# A nanobody against a Clostridium helix-turn-helix protein

The target, a helix-turn-helix protein from Clostridium, has the sequence: MKSEPIKLRRLRAGFIDREEVANLLGISDLYLGKLERGDKKTSPKLIVRMAKLYRCTTDEIFKDFNITG

The starting nanobody has the sequence: QVQLVESGGGSVQAGGSLRLSCAASGSTSSLNRYGWFRQAPGKEREGVAALRSGNGKAYYANSVKGRFTVSLDNAKNTVYLQMNSLKPEDTALYYCAAYRILIDSDGNVTVLDYWGQGTQVTVSA

Folding the sequences together gives this model.
Amino acid sequence: MKSEPIKLRRLRAGFIDREEVANLLGISDLYLGKLERGDKKTSPKLIVRMAKLYRCTTDEIFKDFNITG
Amino acid sequence: QVQLVESGGGSVQAGGSLRLSCAASGSTSSLNRYGWFRQAPGKEREGVAALRSGNGKAYYANSVKGRFTVSLDNAKNTVYLQMNSLKPEDTALYYCAAYRILIDSDGNVTVLDYWGQGTQVTVSA
Repeated sequence: MKSEPIKLRRLRAGFIDREEVANLLGISDLYLGKLERGDKKTSPKLIVRMAKLYRCTTDEIFKDFNITG
Repeated sequence: QVQLVESGGGSVQAGGSLRLSCAASGSTSSLNRYGWFRQAPGKEREGVAALRSGNGKAYYANSVKGRFTVSLDNAKNTVYLQMNSLKPEDTALYYCAAYRILIDSDGNVTVLDYWGQGTQVTVSA
């Protein structure tokens, strides 16, 4: 299985269905899928929303998206 | 302000069934999502099933689809996990979780989650 750290973080937070999370984040399910696979870049606002939804830090979400300083 | 108490765990032979219960008490009116998690020895805790209370839609991990069913009795504020066709790999400590997920008009997300103490399920070959 290919490493998808954002997908893994969603699953660990208990959000088994991607479409549920996409709805909560206010984005399409397809777009979230692209973000999880690494096919699209995320935005700072979405990183903050993900951190709150998944109950983690924004630094952890940044790392999941392979965003480094 | 929310307390969750799981019950229904125990030992069963492979192929058997168990029904877990999770009774919620306290300030339960704003809870809008429930989940079941499990953690086997030496493994990370994983989500097993989830239920959105508003539309009754249920979600399942692939490893349990067709065997487990999550349901909610709104009158009793009790979430159930019916586990059929149990396998030794289902052996774990099972946790109930309840959520208050708020999204404001600006899209800001607030999550409060509440957890039970867990109930042991042991499935012998």

Residues are numbered sequentially along each chain, without an antibody numbering scheme. All structures and outcomes here are computed, and none has been confirmed by experiment.

One side of the site comprises target R12 to L24, including acidic D17 and E20, and meets the binder's CDR1, CDR2, framework and early CDR3. The other, where target L53 lies among basic R49, K52 and R55, meets the later part of CDR3. Every swap is made in the binder, starting from the best design so far, called the working design.

## CDR3 and its neighbours across the site

The first design combines R52Y and Y59R in CDR2 with I101V and V111F in CDR3. Binder R52 lies against target E20, Y59 against D17 and E20, I101 against F15 and L24, and V111 against L53 and R55. Predicted affinity worsens sharply. No reliable binding arrangement emerges, and the four swaps cannot be judged separately.

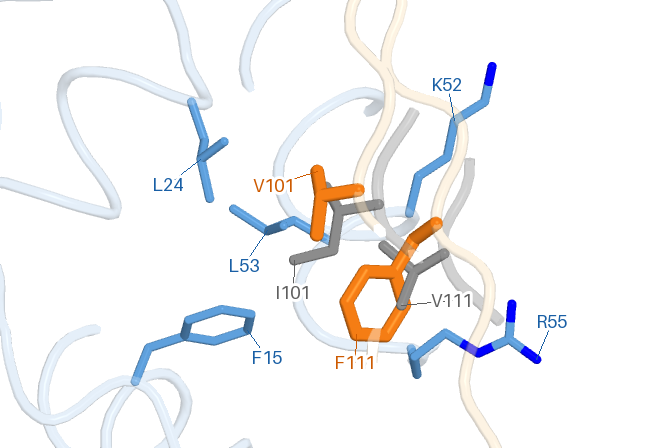
V111F and I101V near target F15, L24, L53 and R55, with old side chains gray, new ones orange and target residues blue. Only one of the repeated predictions is pictured each time, with dashes for its possible hydrogen bonds; a bond that most other predictions lack is treated as absent in the text.

I101D, I103T, V111I and L112H all fall in CDR3. Binder I101 and I103 share target L24, V111 rests on L53, and L112 only grazes R55. This form is predicted to perform far worse than the working design, and its placement is uncertain. Polar side chains at 101 and 103 plausibly suit the hydrophobic surface poorly.

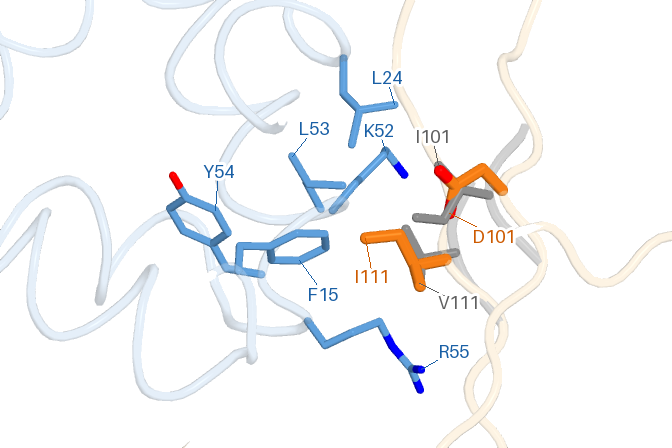
V111I and I101D laid onto the earlier pose, near target F15, L24, L53 and R55.

The next design carries R33T, R52H, V111E and D113A. Binder R33, in CDR1, hydrogen-bonds to the target's G14 backbone, touches F15 and forms a salt bridge with E20. R52 also meets E20, V111 covers L53, and D113 pairs with R55. Computed binding moves steeply downward, with no dependable pose. Removing salt-bridge partners on both sides of the site may contribute, as may the charge at 111.

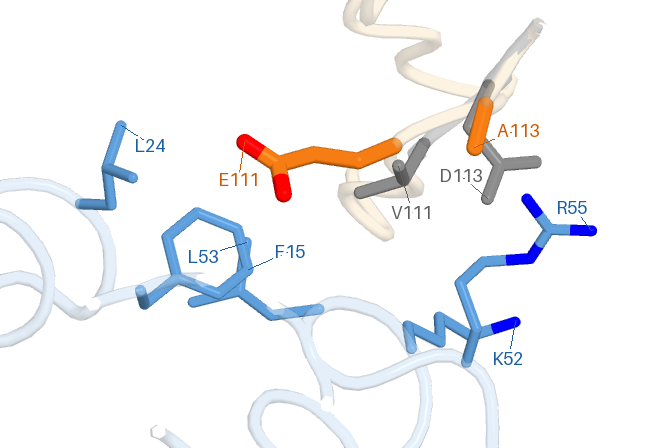
V111E and D113A laid onto the earlier pose, near target K52, L53 and R55.

Y99R, I103E, G107A and V111E add three charges to CDR3. Binder Y99 hydrogen-bonds to the target's A13 backbone and G107 bonds through its own backbone to R49, while I103 and V111 cover L24 and L53. The set seems to diminish predicted affinity greatly. The complex is unresolved, perhaps because carboxylates are costly to bury against leucines.

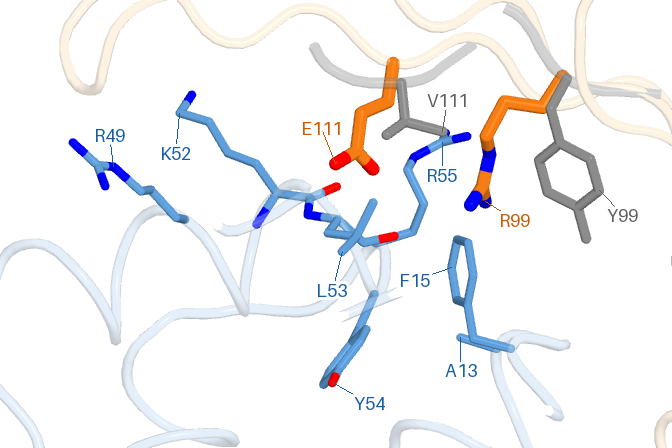
Y99R and V111E laid onto the earlier pose, near target A13, F15, L53 and R55.

## The CDR3 turn beside target R49

G107T alone puts a branched side chain on the glycine whose backbone bonds to target R49. The prediction suggests no real difference. T107 loses the hydrogen bond and only brushes R49, so that bond appears dispensable.

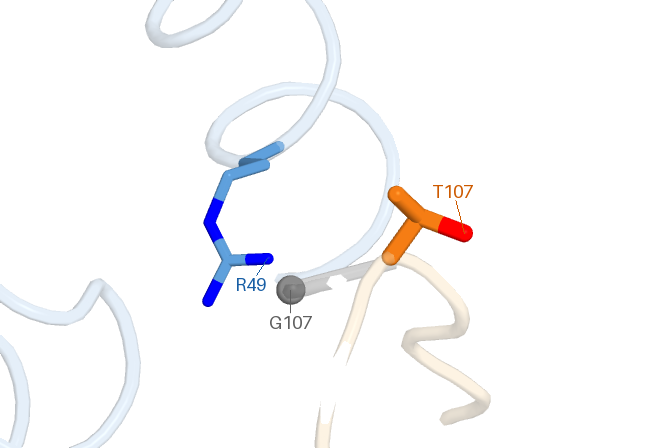
G107T beside target R49.

G107R places a long, positive side chain at the same R49 contact. Predicted affinity improves. R107 lies along target R49 and reaches the backbone of L25 and G26 with hydrogen bonds, which probably outweigh the repulsion between the two arginines. This becomes the working design.

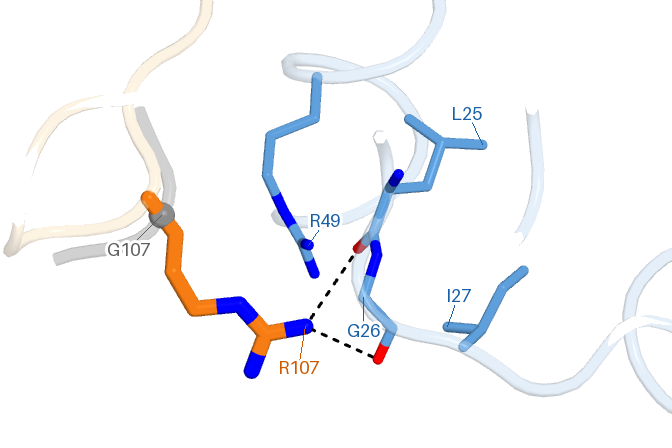
G107R among target L25, G26, I27 and R49.

## The faces around target L53 and D17

A50I, Y59W, V109L and D113S come together. In CDR2, binder A50 skims target I16 and Y59 covers D17 and E20. In CDR3, V109 sits among R49, K52 and L53, and D113 pairs with R55. The computed performance is far worse than the working design's, with no trustworthy pose. Crowding by the three larger side chains is one possible cause.

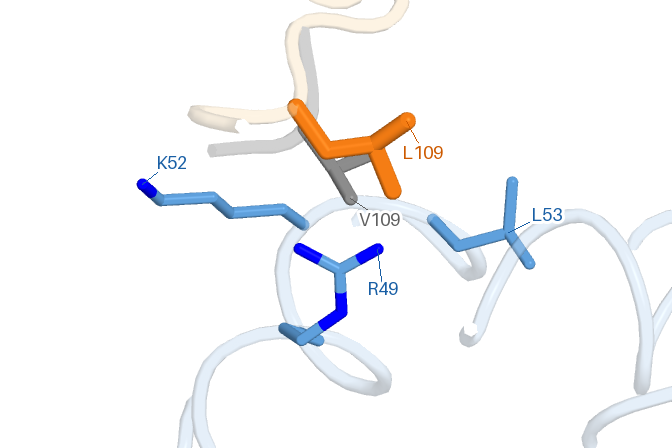
V109L beside target R49, K52 and L53.

A50P, Y99W, V109M and D113E revisit three of those positions, along with Y99, which now only lightly touches target A13, G14 and R55. Predicted binding falls steeply, and the binder cannot be placed with confidence. Proline could disturb the strand at 50, but its effect is inseparable from the others.

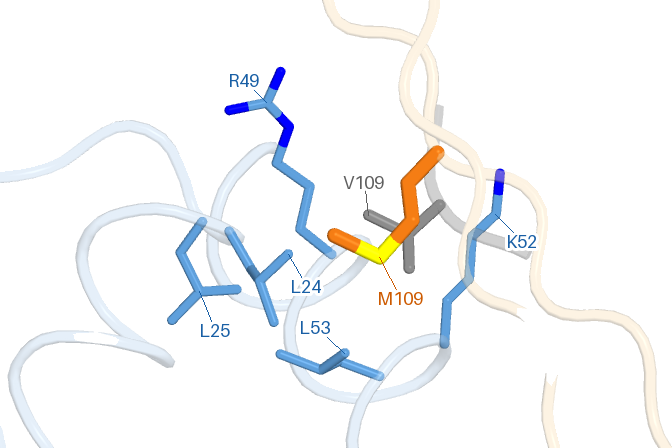
V109M near target L24, L25, R49, K52 and L53.

Y99I, I101L, V109E and V111Y alter that light contact, the contact of binder I101 with target F15 and L24, and both valines on L53. Affinity appears greatly diminished in the prediction, which yields no settled complex. Although glutamate might complement R49 and K52, a charge and a bulky ring together may fit poorly around L53.

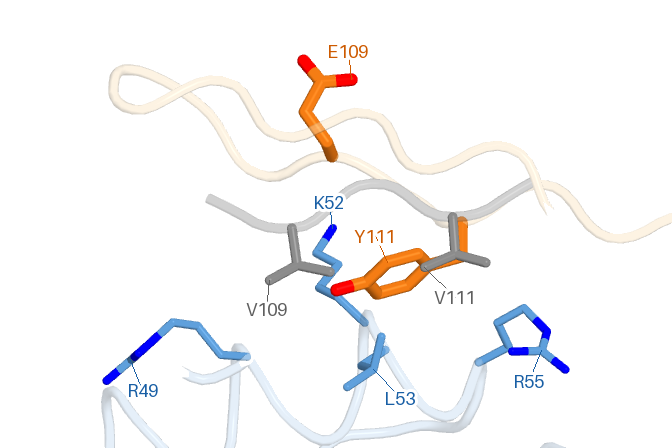
V111Y and V109E laid onto the earlier pose, near target R49, K52, L53 and R55.

Y59W and D113F replace the tyrosine over target D17 and E20 and the aspartate paired with R55. The likely result, as modelled, is a large loss of affinity. No reliable pose shows whether either new ring is accommodated.

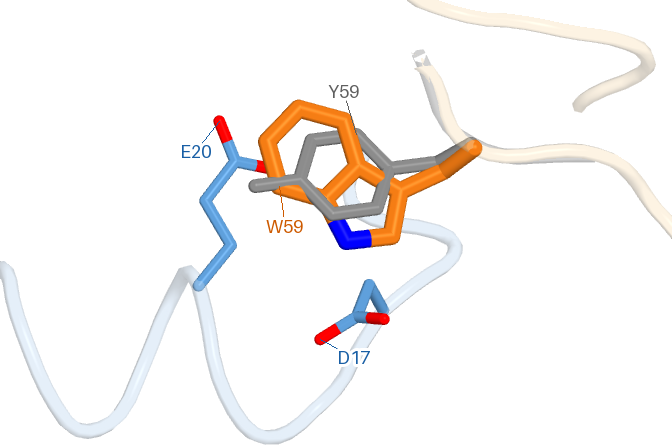
Y59W laid onto the earlier pose, beside target D17 and E20.

Y59Q and Y99H exchange two tyrosines, one on target D17 and E20 and one close to A13, G14 and R55, for smaller polar residues. Predicted affinity worsens greatly. The binding geometry is uncertain, leaving no contacts to explain the drop.

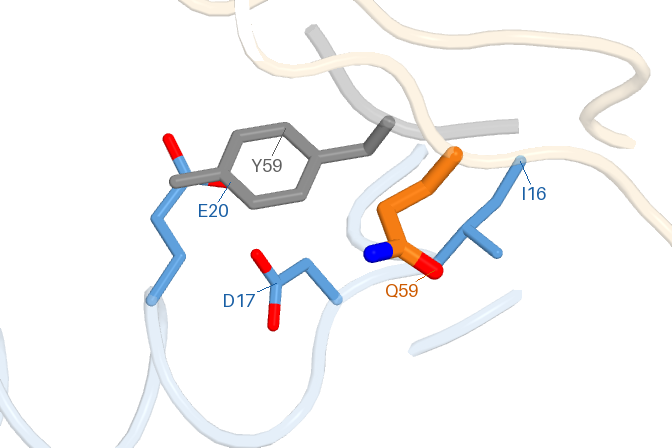
Y59Q near target I16, D17 and E20.

R52F, Y59R, Y99N and V109A change the same tyrosines, the binder arginine now salt-bridged to target E20, and the valine among R49, K52 and L53. This form is predicted to perform on a par with the working design, and is not carried forward. F52 lies against E20, R59 forms a salt bridge with D17, N99 grazes R55, and A109 retains only L53, while binder N108 picks up K52. Gains may offset losses here. Neither tyrosine is indispensable in this combination.

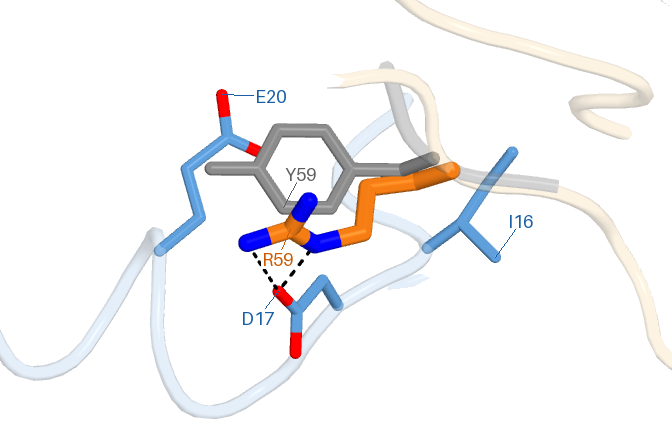
Y59R near target I16, D17 and E20.

R33P and V109Y replace the arginine engaging target G14, F15 and E20 and the valine beside R49, K52 and L53. Computed binding drops heavily, without a credible pose. Proline cannot reproduce the arginine's polar contacts, and tyrosine may be too large at 109; either could be responsible.

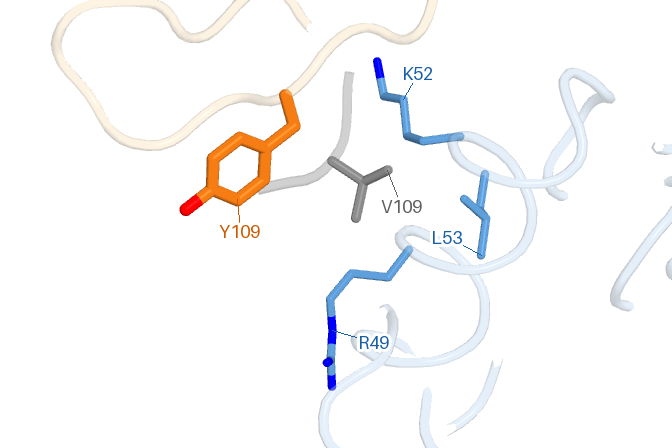
V109Y laid onto the earlier pose, beside target R49, K52 and L53.

## CDR2 against the helix bearing target E20

R52Y is paired with L102V. Binder R52 forms a salt bridge with target E20, whereas L102, in CDR3, has no steady target contact. The pair seems to enhance predicted affinity greatly and becomes the working design.

Y52 hydrogen-bonds to E20 and lays its ring against E20 and L24. Binder Y59 gains contact with E19 and a hydrogen bond to N23, while R33 loses some close contact with E20. Tyrosine plausibly serves both the acidic and hydrophobic parts of this helix. However, V102, still without a steady contact, could contribute indirectly. R52Y also appeared in the first design, so its value evidently depends on the accompanying swaps.

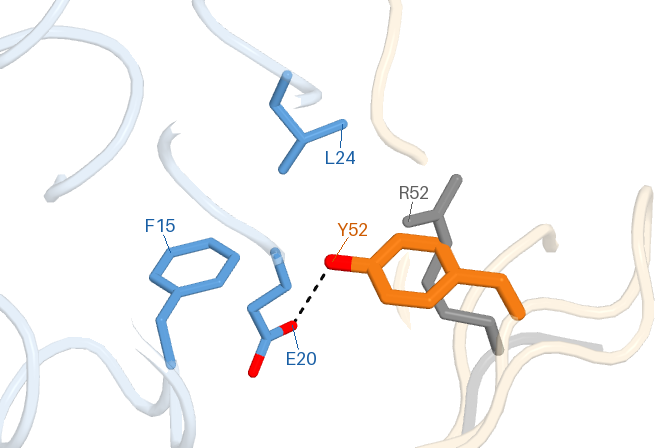
R52Y beside target F15, E20 and L24.

## Contacts around target R55 and N23

R107G, V109I, L112Y and D113I rework the later part of CDR3. Binder R107 bonds to the target's L25 backbone and to R49, V109 touches R49, K52 and L53, L112 has no steady partner, and D113 pairs with R55. The prediction points to a gain in affinity, and all four swaps are carried forward.

G107 keeps a backbone bond to R49 without the neighbouring like charge. I109 retains the valine's partners, I113 lies against R55, and Y112 has no steady contact. Binder Y99 regains its bond to the A13 backbone, and the V111 backbone now bonds to R55. The loop may simply seat better, although no single swap can be credited. Neither R107 nor the D113 salt bridge is required in this setting.

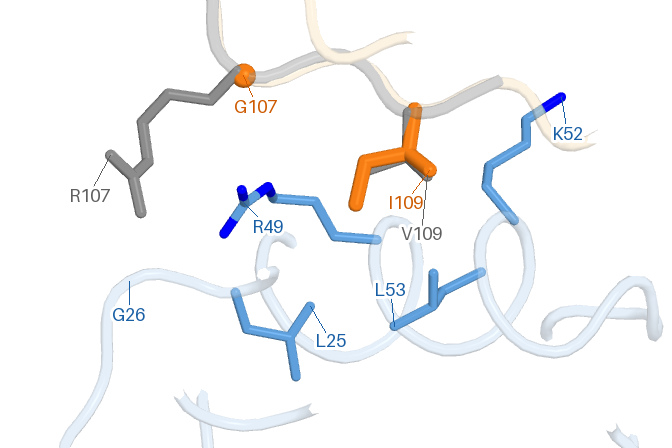
V109I and R107G near target L25, G26, R49, K52 and L53.

V111E alone changes the valine that rests on target L53 and R55 and bonds to R55 through its backbone. Predicted affinity worsens severely, and no reliable pose remains. Despite the basic residues nearby, this position probably needs a nonpolar side chain to cover L53. The swap may also help explain the two earlier losses that included it.

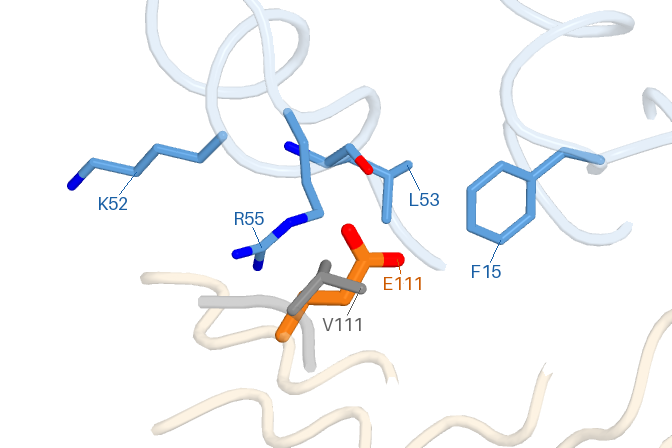
V111E near target F15, K52, L53 and R55.

Y59F and V111L are chemically conservative. Binder Y59 touches target D17, E19 and E20 and hydrogen-bonds to N23, while V111 holds L53 and R55. This form is predicted to perform far worse than the working design. F59 keeps the ring contacts but lacks the hydroxyl for N23, and L111 keeps the valine's contacts. Elsewhere, binder Y52 loses L24 and I101 loses F15. The missing bond, a shift caused by leucine, or both could account for the loss.

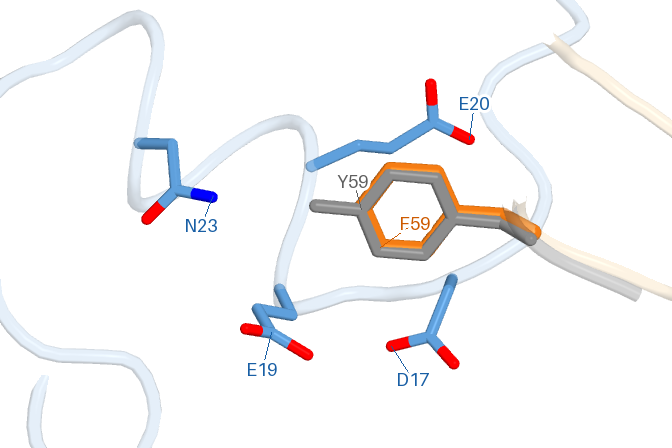
Y59F beside target D17, E19, E20 and N23.

## What the target wants from a binder

The best design overall carries R52Y, L102V, V109I, L112Y and D113I, with glycine restored at 107. It has a confidently modelled interface and is predicted to bind far better than the start.

Its sequence is: QVQLVESGGGSVQAGGSLRLSCAASGSTSSLNRYGWFRQAPGKEREGVAALYSGNGKAYYANSVKGRFTVSLDNAKNTVYLQMNSLKPEDTALYYCAAYRIVIDSDGNITVYIYWGQGTQVTVSA

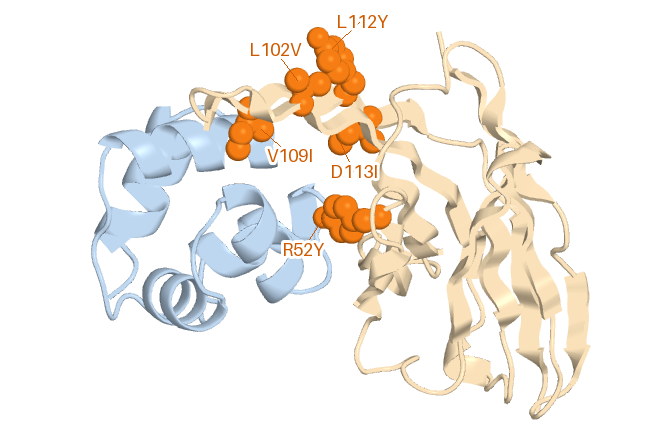
The whole final complex, with the target pale blue, the binder pale orange and side chains that differ from the start as orange spheres.

On the acidic side, the predictions favor binder R33 against target G14, F15 and E20, with tyrosines at 52 and 59 that combine ring contacts with hydrogen bonds to E20 and N23. Binder F37, E44 and Y99 meet target G14, R12 and A13, respectively, though the first two were never varied.

Across the hydrophobic surface, they favor branched nonpolar residues: binder I101 on target F15 and L24, I103 on L24, I109 and V111 on L53, and I113 against R55. Position 107 is more permissive, accepting glycine, threonine or arginine.

The clearest thing to avoid is glutamate at 111. Every other replacement of V111 also accompanied a large predicted loss, as did changes to R33, I101 or I103 and leucine, methionine, glutamate or tyrosine at 109, but always alongside other swaps. On the basic side, the predictions favor a close nonpolar fit and backbone hydrogen bonds over added negative charge.